Biochemist: The target is a bacterial ToxN/AbiQ family toxin from a type III toxin-antitoxin system. Its sequence is: MEKLNFYYVDFAYTNYLKNAEIEKRGVSRVPNMDYGVSRKRKFLCGVVLQVREMNYYVPVTSFKQQKPDNFLIQADNGQIVASLRFNYMFPVPKSALSLRSIDDEPDRAYRALLAQELRFCIKNQERIQYLAERTYKRVLLGKNPGLVANSCDFLLLEHKCQLWVTQNTDG

The starting nanobody is: EVQLVESGGGQVETGGSLRLSCQASGSISGVLFYAWFRQRPGKEREFVATIIVGNGRTTYGSSVKGRFTISRDNAKSTVYLQMNSLKPEDTAVYYCYAATLKTSSWGQGTQVTVSS

The two are predicted to dock like this:
């Protein structure tokens, strides 16, 4: 599998997924991928899991507490600076992604932090991919109702992802 | 790999009932869920029902909820679709589906025809 990288996602696509979850569940767990508290655009890490030809991406968040279904990201000095929260991962088609290029980040301090985060993710890629798969199976198994309620509806979103591709690539 | 063989299709009158069976064989230990899909004449293949292997939880398409029931006999490796209160719009080829993490497997389909 390719090396992990950071990506932006098309807001039209994430809104499409959110609307599907709201229609079925009354609420969505697909994360808001617009600008956060820091006024920096939010981004994803992937590919963390491939399921039947669909690629999953996971939000990179500032949340720093260890949970059963996350992975803590360390800076070079060992400090926890971010996390990957696999219960919020979702499938994204290539047409809805654009590379979050670290070299294009104008803020020098933030560029250095992003480089450290990406390096740590790449170093731990096998662990990250294992955890993503574990979360996927735990959600499908459904034995933890809290986890299910706080996760994206993976099967629904896979169906919607496939429809999106058909609707946006049909000539 | 997983092989799926559907049976139980046929012709039935409006208001009638029919039970489809799907025999699964091969490498089935990795199957996460089974499903039924259908393709009505001139339409795209559409979701009908899902059953999760691990906990038996079921989900239904809106057009069949309350009329159709998916079930599974673990000992026989067989998935069933009980179809009650059938309507002409239920006329379709019905496909059994099995998903592992990596693969999708489809049956060849069985025709269901609901006459007026």
């Amino acid at each position: 599998m390719e090396k992990l990288n950071f990506y932006y996602v098309d807001f039209a696509y994430t809104n499409y997924l959110k609307n599907a979850e709201i229609e079925k569940r009354g609420v969505s767990r697909v994360p808001n991928m617009d600008y956060g508290v820091s006024r920096k655009r939010k981004f994803l890490c992937g590919v963390v899991l491939q399921v039947r030809e669909m690629n999953y991406y996971v939000p990179v968040t500032s949340f720093k507490q260890q949970k059963p279904d996350n992975f803590l990201i360390q800076a070079d000095n060992g400090q926890i600076v971010a996390s990957l929260r696999f219960n919020y991962m979702f499938p994204v088609p290539k047409s809805a992604l654009s590379l979050r290029s670290i070299d294009d980040e104008p803020d020098r301090a933030y560029r250095a932090l992003l480089a450290q985060e990406l390096r740590f993710c790449i170093k731990n890629q096998e662990r990250i991919q294992y955890l993503a798969e574990r979360t996927y199976k735990r959600v499908l198994l459904g034995k933890n109702p809290g986890l299910v309620a706080n996760s994206c509806d993976f099967l629904l979103l896979e169906h919607k992802c496939q429809l999106w591709v058909t609707q946006n690539t049909d000539g | 790999e997983v092989q799926l063989v559907e049976s139980g299709g046929g012709q039935v009158e409006t208001g009638g009932s029919l039970r489809l069976s799907c025999q699964a064989s091969g490498s089935i230990s990795g199957v996460l869920f089974y499903a039924w899909f259908r393709q009505r004449p001139g339409k795209e293949r559409e979701f009908v029902a899902t059953i999760i292997v691990g906990n038996g939880r079921t989900t239904y398409g809106s057009s069949v909820k309350g009329r159709f029931t998916i079930s599974r006999d673990n000992a026989k490796s067989t998935v069933y679709l009980q179809m009650n209160s059938l309507k002409p719009e239920d006329t379709a080829v019905y496909y059994c589906y099995a998903a592992t993490l990596k693969t999708s497997s489809w049956g060849q389909g069985t025709q269901v025809t609901v006459s007026s």

How does it sit on the toxin?

Structural biologist: All structures and binding effects here are computed, with no binder made or measured. Numbering runs sequentially along each chain. In the binder's CDR3, the backbones of T100 and L101 hydrogen-bond to target R52, while L101 rests against target E133 and Y136. In CDR1, L32 meets target L140, and F33 meets target R52 and L155. In CDR2, N55 hydrogen-bonds to the backbone of target L141.

Biochemist: What does the binder mutant I52L+G54N+R57K+Y97N do?

Structural biologist: I52, G54 and R57 skim the target around V139 to G142, and Y97 grazes target R52. Predicted affinity decreases sharply. No reliable pose emerges, which those faint contacts don't explain.

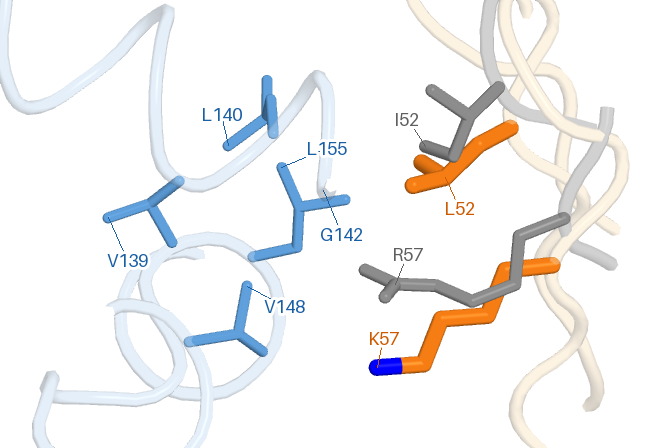
I52L and R57K near target V139, L140 and G142, with old side chains gray, new ones orange and target residues blue. Each close-up shows one of several predicted models, with close polar atoms joined by dashes; the text follows the consensus of the predictions, so the two can differ.

Biochemist: And F33V+A99Y?

Structural biologist: Both original residues lie against target R52, and F33 also meets target L155. The calculation strongly disfavors the pair and cannot place the binder confidently. Valine may cover too little surface, or tyrosine may crowd the arginine.

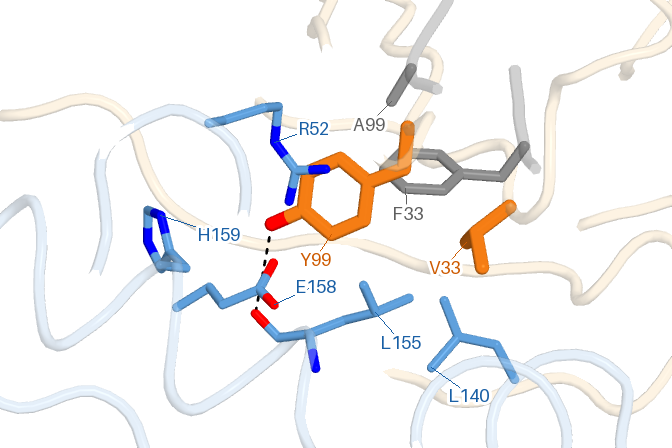
F33V and A99Y near target R52, L140 and L155.

Biochemist: What about F33S+G54Q?

Structural biologist: F33 covers target R52 and L155, while G54 brushes target L141. This is predicted to be very harmful. The pose becomes uncertain, perhaps because serine cannot supply the ring's packing, though glutamine may contribute.

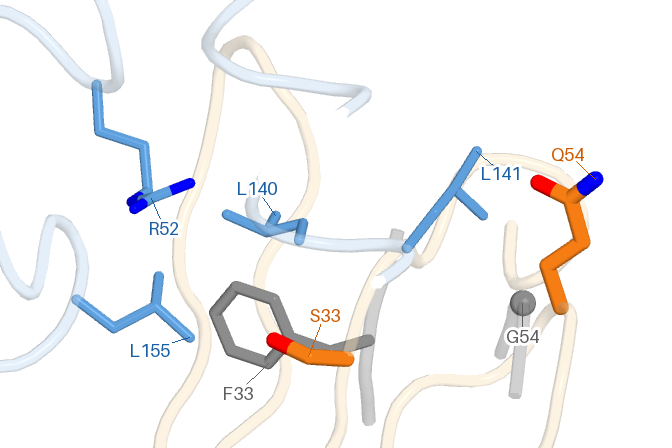
F33S and G54Q near target R52, L141 and L155.

Biochemist: How does A99G+L101M fare?

Structural biologist: A99 leans on target R52, and L101 on target E133 and Y136. Predicted affinity increases, making this the working design. M101 keeps those contacts and the backbone bond and adds target K137, while G99 hardly meets the arginine. Either methionine's reach or glycine's flexibility could be responsible.

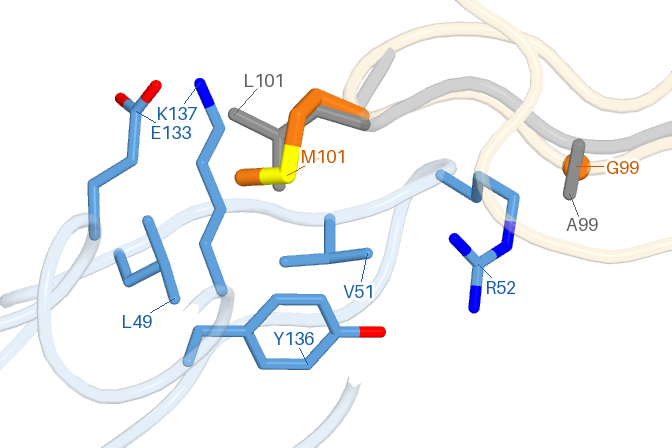
A99G and L101M near target R52, E133, Y136 and K137.

Biochemist: From there, F33K+K102L?

Structural biologist: F33 still contacts target R52 and L155, and K102 just reaches that arginine. The mutant is heavily disfavored by the calculation, with no dependable pose. A lysine at binder position 33 might be repelled by the arginine's positive charge.

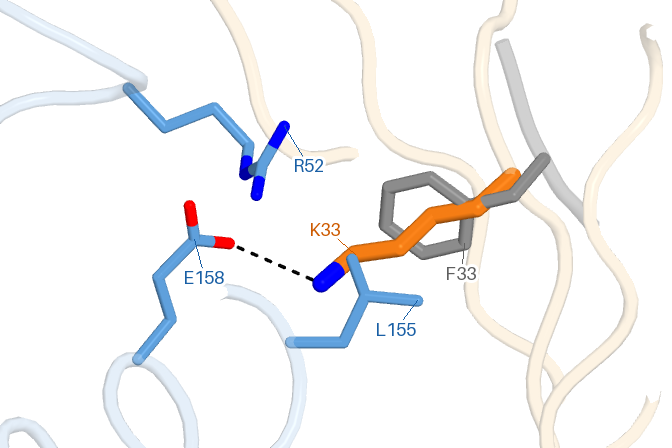
F33K near target R52, L155 and E158.

Biochemist: What happens with N55S+M101L?

Structural biologist: N55 touches target L141 and bonds to its backbone, while M101 lies along target E133, Y136 and K137. The pair is predicted to be helpful and carries forward. S55 and the restored leucine keep all these contacts, so the gain has no obvious explanation, and reaching target K137 evidently doesn't require methionine.

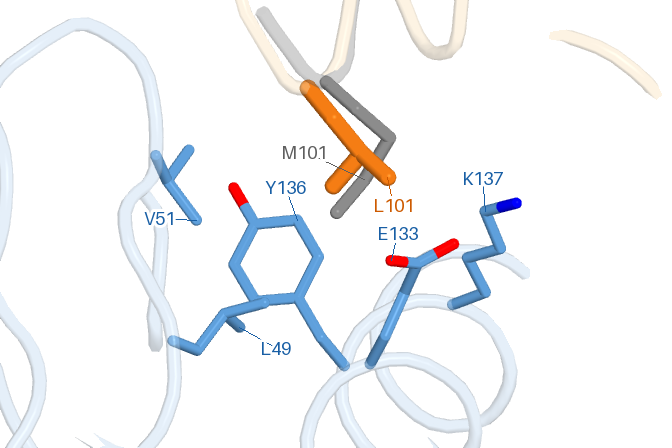
M101L near target E133, Y136 and K137.

Biochemist: And F33Y+S55L+R57P+Y97D?

Structural biologist: F33 sits as before. S55 bonds to the target backbone at L141, R57 now does so at V139 and L140, and Y97 bonds to target R52. Predicted affinity decreases greatly. Y33 keeps the ring's contacts and L55 finds target K143, but all those hydrogen bonds disappear, which probably accounts for much of the loss.

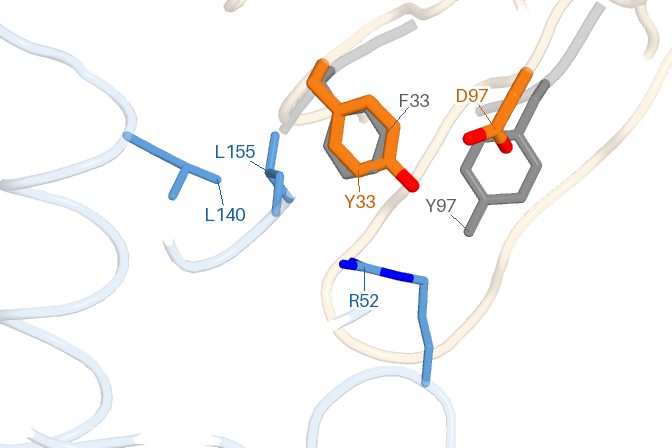
F33Y and Y97D near target R52, L140 and L155.

Biochemist: What about L32M+F33H+I52L+T103R?

Structural biologist: L32 and I52 rest on target L140, F33 rests on target R52 and L155, and T103 grazes the arginine. The calculation favors this mutant, which becomes the working design. M32 spans target Y136, K137 and L140, H33 retains target L155, and L52 and R103 match their predecessors' contacts.

Elsewhere, binder S55 gains a backbone-to-backbone bond with target L141 and shifts its packing to target G142, while binder T59 meets target K24. Broader coverage of the helix may help, but no replacement can be credited alone.

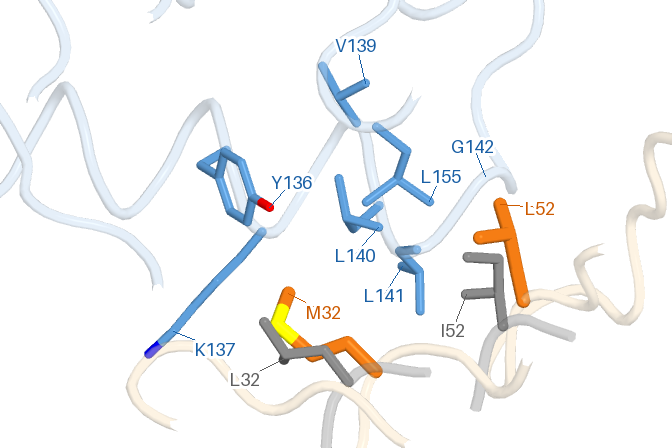
L32M and I52L near target Y136, K137 and L140.

Biochemist: How about T100I+R103Y?

Structural biologist: T100 bonds through its backbone to target R52, which R103 only brushes. Predicted affinity decreases steeply. Both interactions persist, so the contacts leave this unexplained.

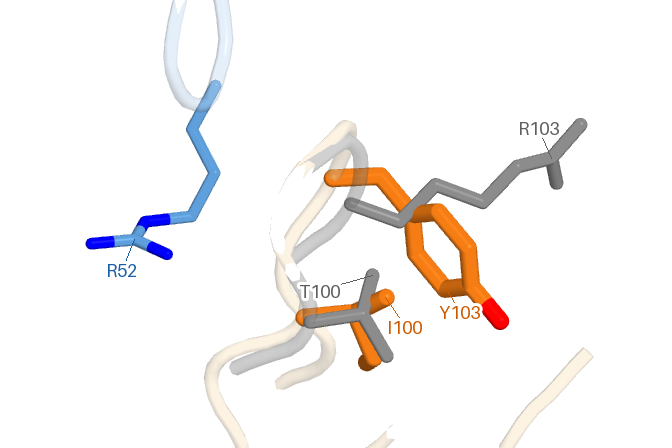
T100I and R103Y near target R52.

Biochemist: And L52I+G54A?

Structural biologist: L52 presses on target L140, and G54 skims target L141 and K143. These replacements are predicted to be very harmful. I52 keeps its contact, and others appear at target V51, H159 and Q167. However, M32 loses target K137, and S55 loses target G142 and its backbone-to-backbone bond. A branch nearer the backbone or an added methyl may shift CDR2.

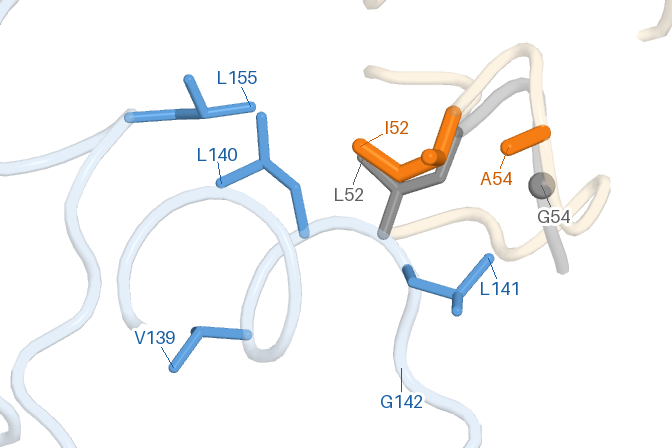
L52I and G54A near target L140, L141 and G142.

Biochemist: What does T50S+G54K do?

Structural biologist: T50 lightly touches target L155, as G54 does target L141 and K143. The calculation strongly disfavors it. S50 has no lasting contact, although K54 settles against target L141. Possibly the loop needs glycine's backbone freedom more than extra packing.

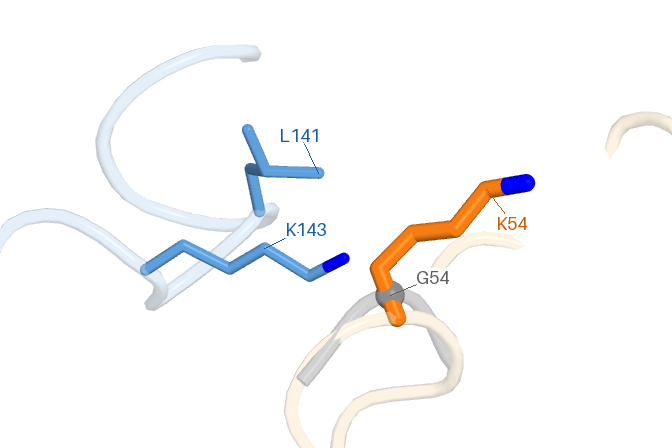
G54K near target L141 and K143.

Biochemist: And T100S+S104Y?

Structural biologist: T100 has its backbone bond to target R52, which S104 scarcely reaches. There is a large decrease in predicted affinity. Yet the bond survives, Y104 lies against the arginine and binder F37 meets target H159, so the contacts offer no explanation.

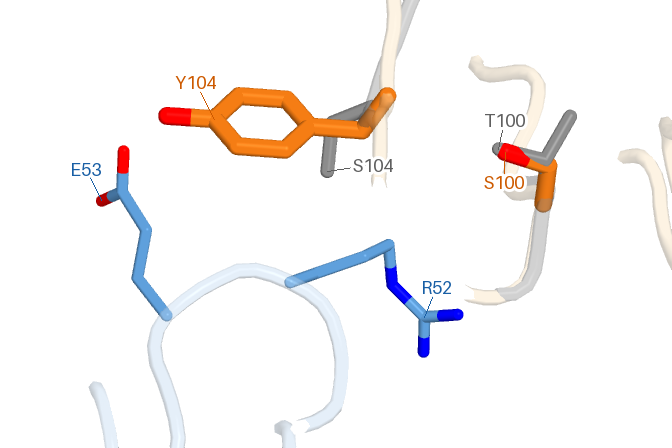
T100S and S104Y near target R52 and E53.

Biochemist: What about L52R+T100V?

Structural biologist: Binder L52 contacts target L140, and T100 bonds to target R52. This is predicted to be severely harmful, leaving no trustworthy pose. Burying a charge against leucine could be costly, as could losing threonine's hydroxyl.

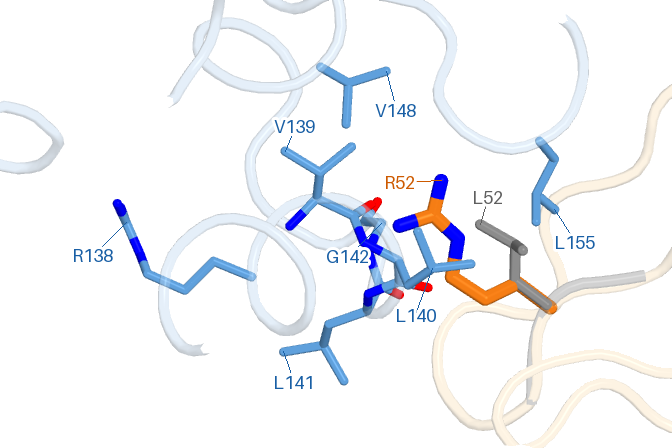
L52R, laid onto the earlier design's pose, near target V139, L140 and L155.

Biochemist: How does Y97H+L101V fare?

Structural biologist: Both original residues hydrogen-bond to target R52, and L101 also covers target E133 and Y136. Predicted affinity decreases sharply, and the binder's placement is uncertain. The shorter side chains may fall short of their partners.

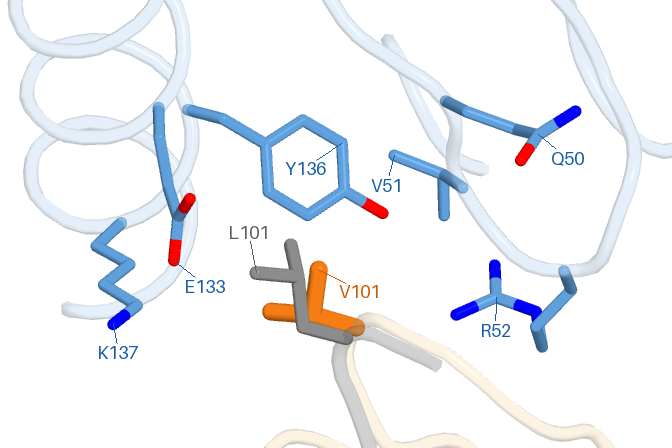
L101V near target R52, E133 and Y136.

Biochemist: And G54W+G99Y?

Structural biologist: G54 grazes target L141 and K143, and G99 grazes target R52. The pair is strongly disfavored by the calculation, with no convincing pose. Large rings probably overcrowd these sites or distort the loops.

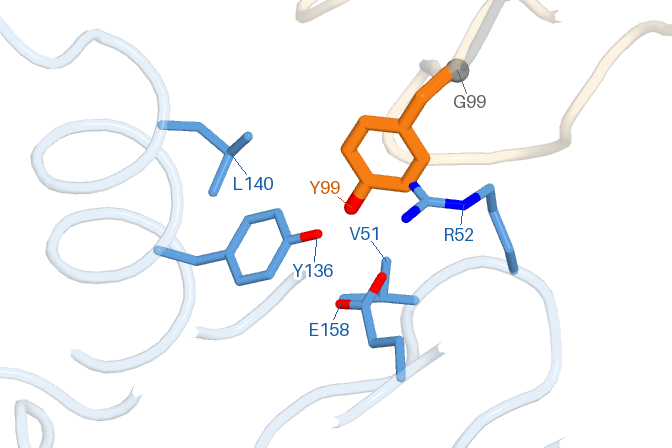
G99Y, laid onto the earlier design's pose, near target V51, R52 and Y136.

Biochemist: What happens with H33Y+S104Y?

Structural biologist: H33 sits against target L155, and S104 brushes target R52. Predicted affinity decreases greatly, and no clear pose remains. The earlier mutant with Y104 kept a pose, so the larger ring at position 33 may fit poorly here.

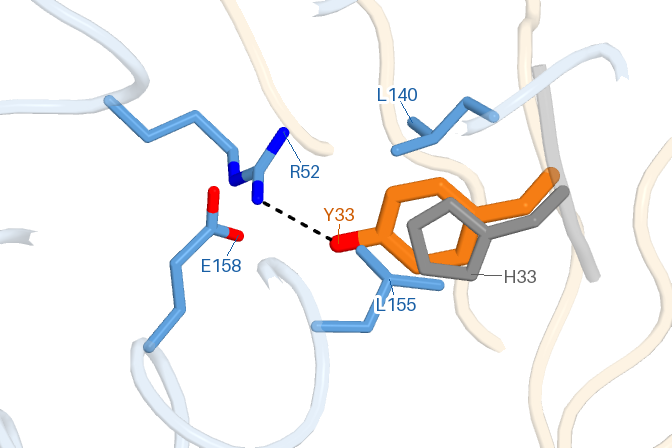
H33Y near target R52, L140 and L155.

Biochemist: How about M32L+S104F?

Structural biologist: M32 spans target Y136, K137 and L140, while S104 hardly meets target R52. The mutant is predicted to be very harmful. L32 lacks the target K137 contact, and F104 leans on the arginine. Lost reach may matter, though every mutant with a ring at position 104 fares poorly.

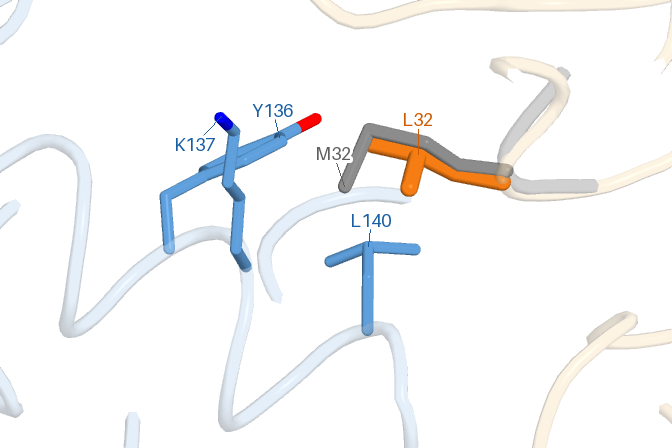
M32L near target Y136, K137 and L140.

Biochemist: And L52I+S55A+R57H+Y97S?

Structural biologist: L52 rests on target L140, while S55, R57 and Y97 hydrogen-bond to target L141, G142 and R52, respectively. The calculation heavily disfavors this mutant and finds no reliable pose. Removing serine's hydroxyl and shortening the other two polar side chains probably breaks several bonds together.

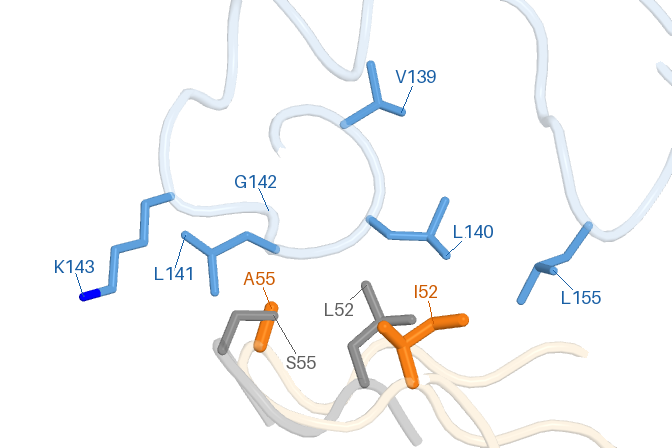
L52I and S55A near target L140, L141 and G142.

Biochemist: Which design comes out best overall?

Structural biologist: The working design carrying L32M+F33H+I52L+N55S+A99G+T103R, which has a confidently modelled interface and far higher predicted affinity than the start. Its sequence is: EVQLVESGGGQVETGGSLRLSCQASGSISGVMHYAWFRQRPGKEREFVATILVGSGRTTYGSSVKGRFTISRDNAKSTVYLQMNSLKPEDTAVYYCYAGTLKRSSWGQGTQVTVSS

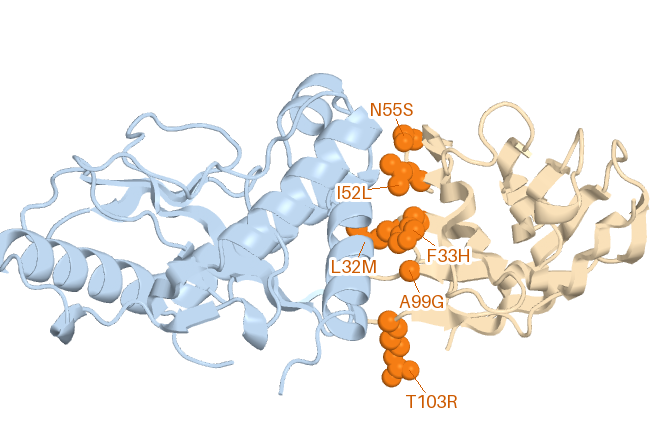
The final complex, with the target pale blue, the binder pale orange and side chains that differ from the start as orange spheres.

Biochemist: So what does this target want from a binder?

Structural biologist: The predictions favor nonpolar packing along the target helix from E133 to L140, with hydrogen bonds on either side. Binder M32, L52 and L101 supply the packing through aliphatic side chains with enough reach, while a compact ring, H33, covers target L155 and T59 meets target K24. On one side, the binder's small polar S55 and long R57 bond to the target backbone at L141 and G142. On the other, binder Y97 and the backbones of T100 and L101 hold target R52.

The calculation also favors glycine at binder positions 54 and 99 and keeping threonine at 100. It disfavors mutants with small residues, lysine or tyrosine at 33, arginine at 52, valine at 101, or aromatic rings at 99 or 104. Because the replacements always come in groups, each preference at a single position remains an inference.